The target is the bacterial ribonuclease VapC: MSGLAFFDTNILVYADDAARPEKQARAIALFAEHLRRGTAVVSLQVLQEYFAAATRKLGLAAEIAQRKVEILARARVVQFDATDIIAAIELHRLKQLSFWDALIVHAARCAGAAVLYTEDLHTGGVAGGVRVVNPFAKGSLLE

The starting design is a 72-residue minibinder: NERKEEMKKIISLIKEMIKRVKKALEELKKELEDSDDEEEKKKIKRKIDELNFALFYLKLIIYMLEAEIEEQ

The site spans helical parts of VapC, including the stretches from Gln24 to Arg37 and Glu63 to Leu72, plus a loop at Gly59 to Ala61. It mixes nonpolar side chains with charged ones, and the binder lays its second helix across it. Nothing here is measured: the structures are predictions, and every effect on binding is a computed judgment of the modelled interface. Each mutant is compared with the baseline, the best design up to that point.

What happens when F53G and L60V go into the second helix together? Computed binding drops sharply. In the baseline, the binder's Phe53 rests on the target's Arg67, Lys68 and Ile71, and its Leu60 on the target's Ala32. The mutant cannot be placed with confidence. Both swaps remove nonpolar bulk, and glycine also tends to loosen a helix, so either could be responsible.

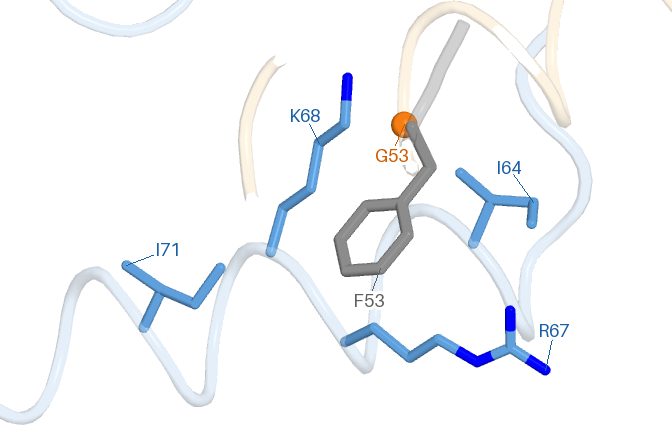
F53G beside the target's Ile64, Arg67, Lys68 and Ile71, with the old side chain in gray, the new one in orange and target residues in blue. Here and below, any dashes link polar atoms that lie close in one sampled model; the description keeps to bonds found in a majority of the models.

How does F56Y, which adds a hydroxyl to an aromatic ring, fare? It is a predicted gain and becomes the baseline. The binder's Phe56 lies against the target's Ala15, Ile28 and Ile71. Tyrosine keeps those partners and also reaches Lys68. It probably suits this spot because the ring still covers the nonpolar patch while its polar tip is comfortable near a charged neighbor.

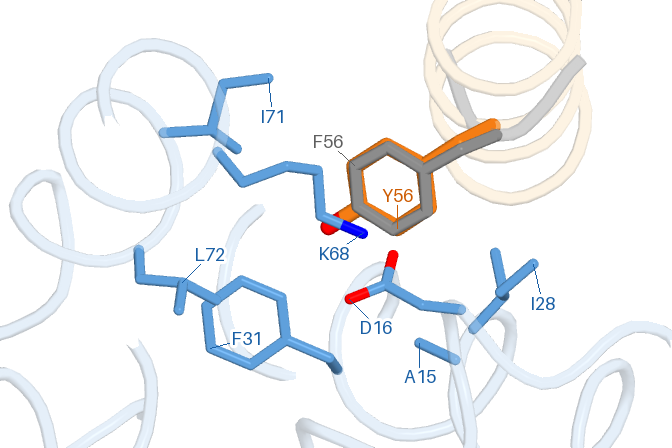
F56Y among the target's Ala15, Asp16, Ile28, Phe31, Lys68, Ile71 and Leu72.

What about F53I paired with Y63F? This mutant is predicted to bind far worse. The binder's Phe53 had covered the target's Arg67, Lys68 and Ile71, and its Tyr63 the target's Ile28 and Ala29, but now no reliable binding position emerges. Isoleucine is a shorter, branched substitute for a flat ring, while Y63F removes only a hydroxyl. That makes F53I the likelier cause, though the pair cannot prove it.

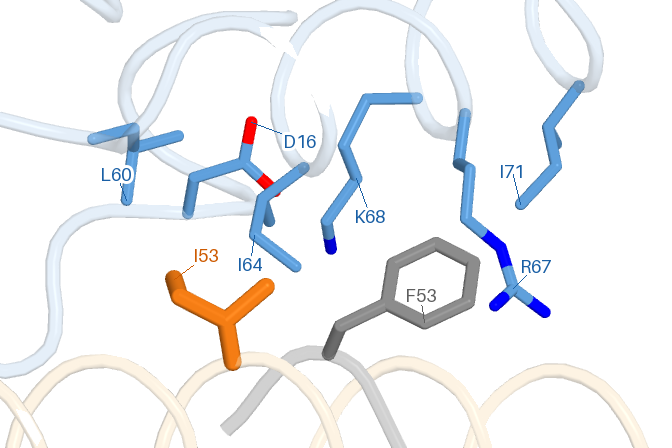
F53I with the target's Asp16, Leu60, Ile64, Arg67, Lys68 and Ile71.

And if Y63F is combined with E50T? The result is a large predicted loss, again with no dependable model of the complex. The binder's Glu50 only grazes the target's Ile64, and phenylalanine retains the ring that Tyr63 sets against the target's Ile28 and Ala29, so the contacts explain little. Threonine is less at home in a helix than glutamate, which may contribute.

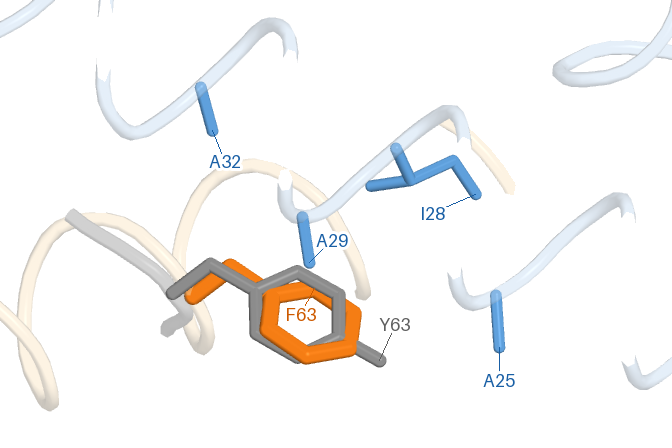
Y63F next to the target's Ala25, Ile28, Ala29 and Ala32.

What does an acidic side chain do at binder position 56, as in Y56E? Computed binding goes down. Tyrosine touched the target's Ala15, Ile28, Lys68 and Ile71, whereas glutamate merely brushes Ile71, and the binder settles into a different pose. Taken with F56Y, this suggests that a polar tip is welcome here as long as a ring comes with it.

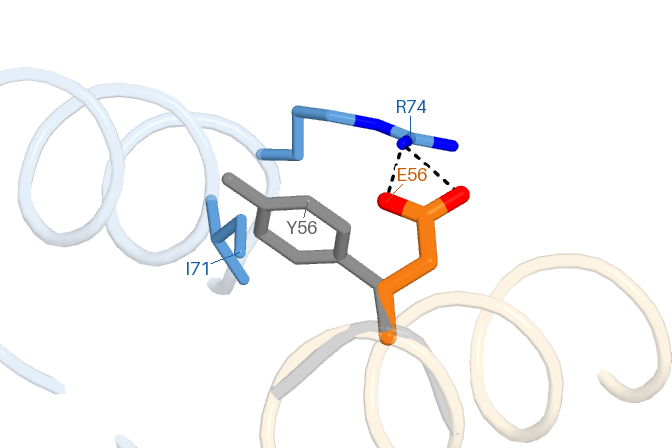
Y56E near the target's Ile71 and Arg74, with the old binder laid onto the new pose.

How do D49Q and K59R work out together? The calculation favors the pair, and both are carried forward. The binder's Asp49 simply leaned on the target's Leu60. Gln49 keeps that contact and adds hydrogen bonds to the backbone of the target's Gly59 and Ala61. Glutamine is longer and can both donate and accept hydrogen bonds, a good fit for a loop with exposed backbone. The binder's Arg59 rests on the target's Ile28, as the lysine did. The loop bonds are the visible change, but neither swap is tested alone.

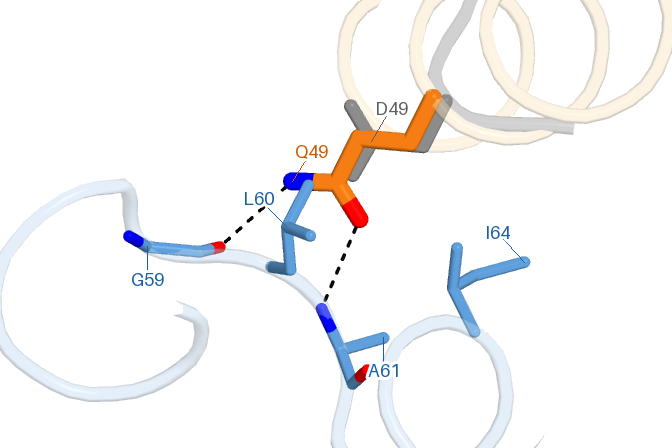
D49Q beside the target's Gly59, Leu60, Ala61 and Ile64.

What comes of M7L in the first helix along with R46F in the second? The mutant is superior by the score and takes over as the baseline. Binder position 7 has no lasting contact with the target, before or after. At position 46, arginine touched the target's Ala61 and formed a salt bridge with Glu63. Phenylalanine gives up the bridge and lies on Ala61 and Ile64.

Elsewhere, the binder's Leu60 picks up the target's Ile28, while its Glu68 loses a salt bridge to the target's Arg36. Covering nonpolar surface may be worth more than those charge pairs, although M7L could also help within the binder's fold.

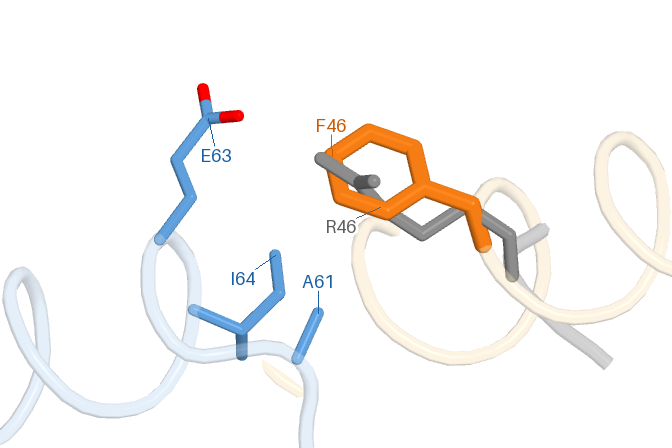
R46F with the target's Ala61, Glu63 and Ile64.

What if M64V and E68V put valines toward the end of the second helix? They are strongly disfavored by the calculation. The binder's Met64 spans the target's Ala32 and Arg36, but valine reaches only Arg36. Binder position 68 makes slight contact with Arg36 either way, though the swap removes a negative charge near that arginine. Lost reach, lost charge and valine's modest helix preference could all play a part.

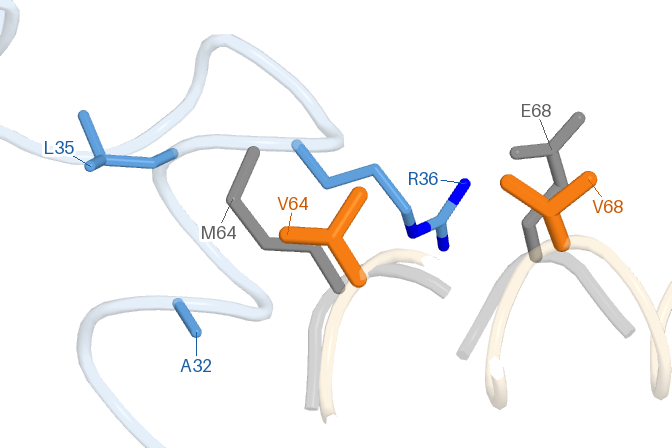
M64V and E68V facing the target's Ala32, Leu35 and Arg36.

How does F53L do on its own? It is predicted to bind worse. Leucine still meets the target's Arg67 and Lys68 but no longer touches Ile71, and a new contact between the binder's Met64 and the target's Leu35 does not make up for it. This single swap suggests that being nonpolar is not enough at position 53, where the ring's breadth seems to matter.

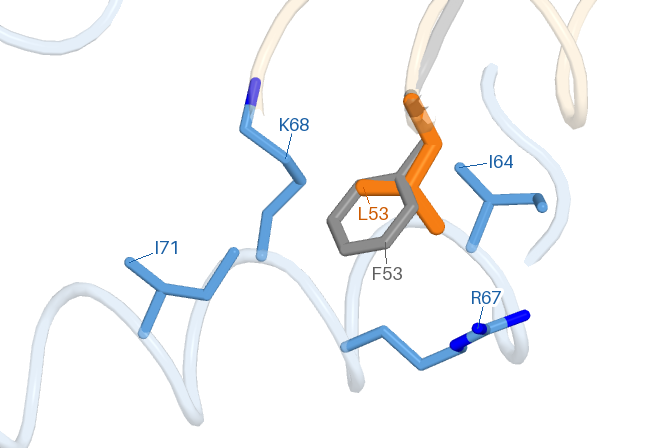
F53L against the target's Ile64, Arg67, Lys68 and Ile71.

What is the effect of F53A with L60R? Computed binding falls steeply, and the prediction offers no trustworthy pose. Alanine cannot cover the surface that Phe53 occupied on the target's Arg67, Lys68 and Ile71. Arginine, meanwhile, brings a charge to where the binder's Leu60 sat on the target's nonpolar Ile28 and Ala32. Either could plausibly undo the fit.

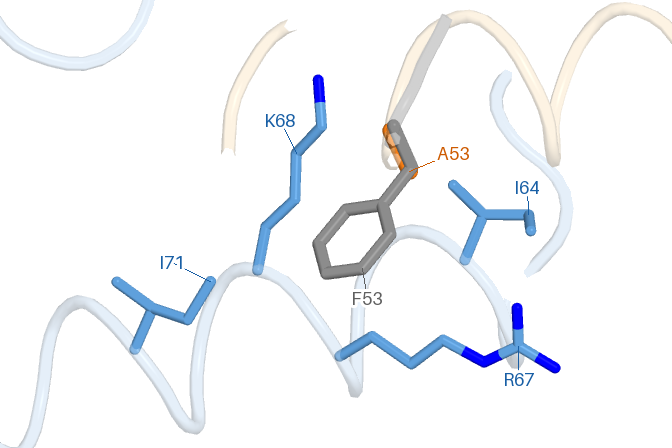
F53A near the target's Ile64, Arg67, Lys68 and Ile71, with the mutant laid onto the earlier design's pose.

Where do F46V and R59F leave the design? This mutant is inferior by the score. The binder's Phe46 covered the target's Ala61 and Ile64, while valine just skims Ile64. In the current baseline, the binder's Arg59 lies along the target's Ile28 and hydrogen-bonds to Gln24. Phenylalanine cannot make that bond and hardly meets Ile28. Both positions lose contact, so the blame cannot be assigned to one.

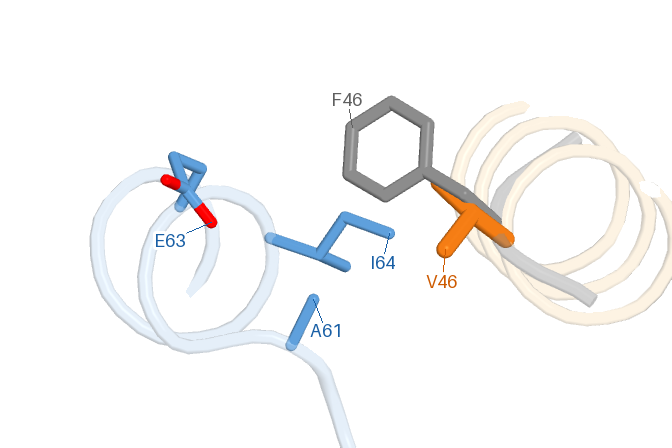
F46V alongside the target's Ala61, Glu63 and Ile64.

What happens when F53L is joined by E71D? The pair is a predicted loss. Aspartate at binder position 71 preserves the salt bridge to the target's Arg36, while Leu53 again holds the target's Arg67 and Lys68 and misses Ile71. Since F53L alone gives a similar result, it is probably enough to account for this one.

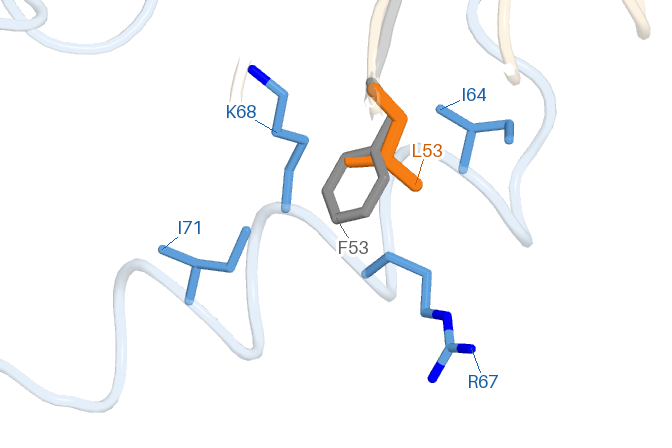
F53L with the target's Ile64, Arg67, Lys68 and Ile71 around it.

How does the slightly larger side chain of A67V fare? Computed binding goes up, and the swap joins the baseline. The binder's Ala67 touched only the target's Arg36, whereas valine nestles against Glu33, Arg36 and Arg37. These charged residues have nonpolar stems, which valine's extra methyl groups likely cover. Nearby, the binder's Met64 gains the target's Leu35, and its Glu70 forms a salt bridge with the target's Arg37.

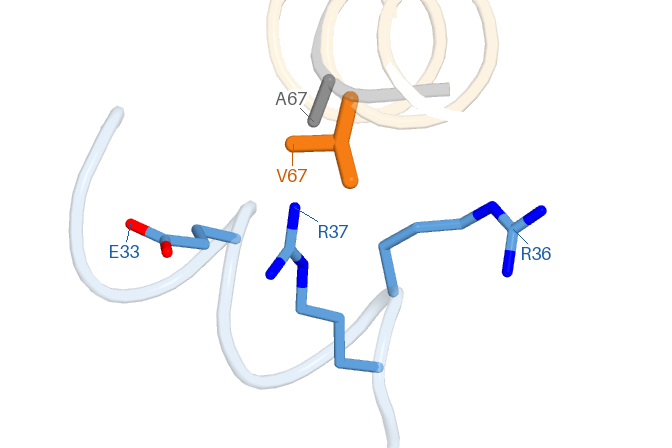
A67V among the target's Glu33, Arg36 and Arg37.

What does shortening an acid with E68D do? Predicted binding is about the same, so the baseline stands. The binder's Glu68 rested against the target's Arg36, and aspartate forms a salt bridge with it. However, the binder's Glu71 loses its own bridge to that arginine, so the mutant seems to trade one charge pair for another.

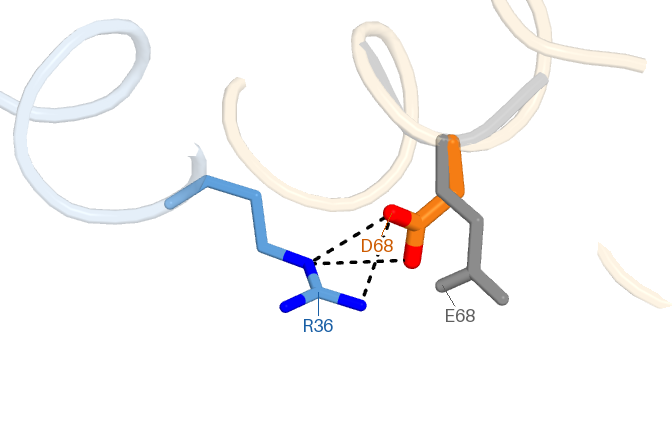
E68D next to the target's Arg36.

And Y63F together with E68D? The calculation sees little difference, and neither swap is kept. The binder's Phe63 sits on the target's Ile28 and Ala29 just as tyrosine did. Asp68 again takes over the bridge to the target's Arg36 from Glu71, and the binder's Met64 slips off the target's Leu35. The hydroxyl at position 63 looks dispensable here, which hints that F53I and E50T drove the earlier losses, albeit on a different baseline.

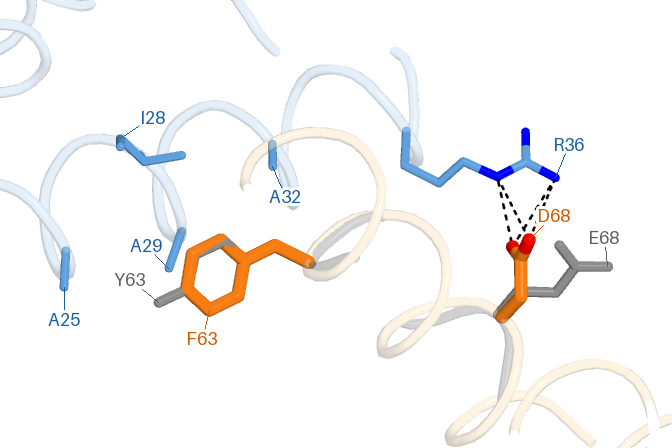
Y63F and E68D with the target's Ala25, Ile28, Ala29, Ala32 and Arg36.

How does Y63F combine with F53L? The mutant is disfavored by the calculation. The binder's Phe63 keeps the target's Ile28 and Ala29 and adds Ala32. Yet Leu53 once more falls short of the target's Ile71, and the binder's Met64 loses the target's Leu35. The pattern again points to the missing ring at position 53.

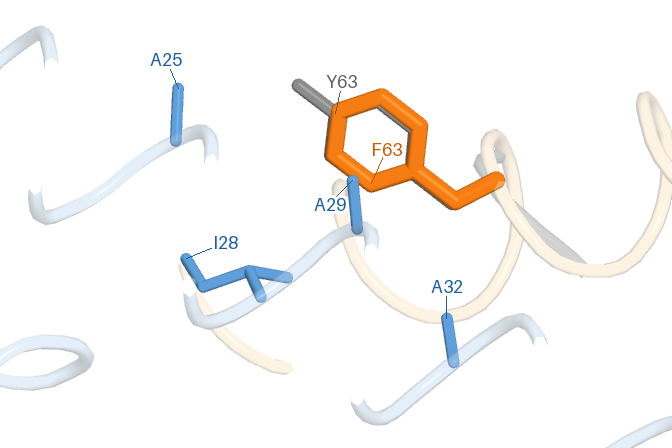
Y63F beside the target's Ala25, Ile28, Ala29 and Ala32.

The best design overall carries M7L, R46F, D49Q, F56Y, K59R and A67V. It is predicted to bind far better than the start, with a confidently modelled interface.

Its sequence is: NERKEELKKIISLIKEMIKRVKKALEELKKELEDSDDEEEKKKIKFKIQELNFALYYLRLIIYMLEVEIEEQ

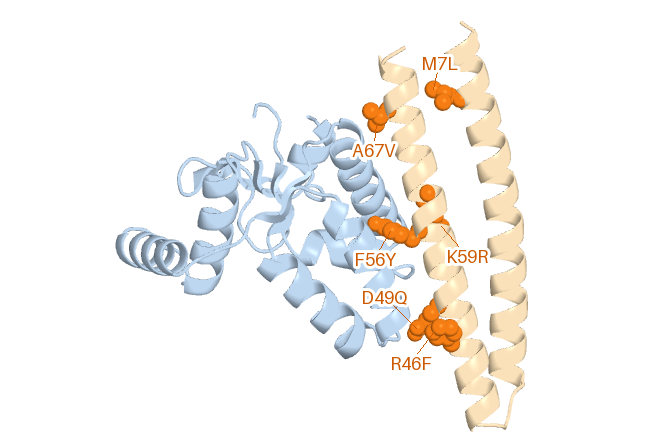
The final complex, with the target in pale blue, the binder in pale orange and side chains that differ from the start as orange spheres.

For this site on VapC, the predictions favor a helix with an aromatic center. Binder position 53 does best as phenylalanine, reaching across the target's Arg67, Lys68 and Ile71, and position 56 as tyrosine, between the target's Ala15, Ile28, Lys68 and Ile71. The binder's Leu60, Met64 and a ring at 63 extend that cover over the target's Ile28 to Leu35, though their individual worth is less certain.

At one end, the favored design uses Phe46 on the target's Ala61 and Ile64, and Gln49 to bond with the loop backbone. Along the side, its Arg59 reaches the target's Gln24. At the other end, the calculations prefer valine to alanine at binder position 67, with acidic residues nearby to meet the target's Arg36 and Arg37.

The predictions argue against smaller side chains at binder position 53 and glutamate at 56. On the weaker evidence of paired swaps, they also discourage valine or arginine at 60, valine at 46, 64 or 68, threonine at 50 and phenylalanine at 59.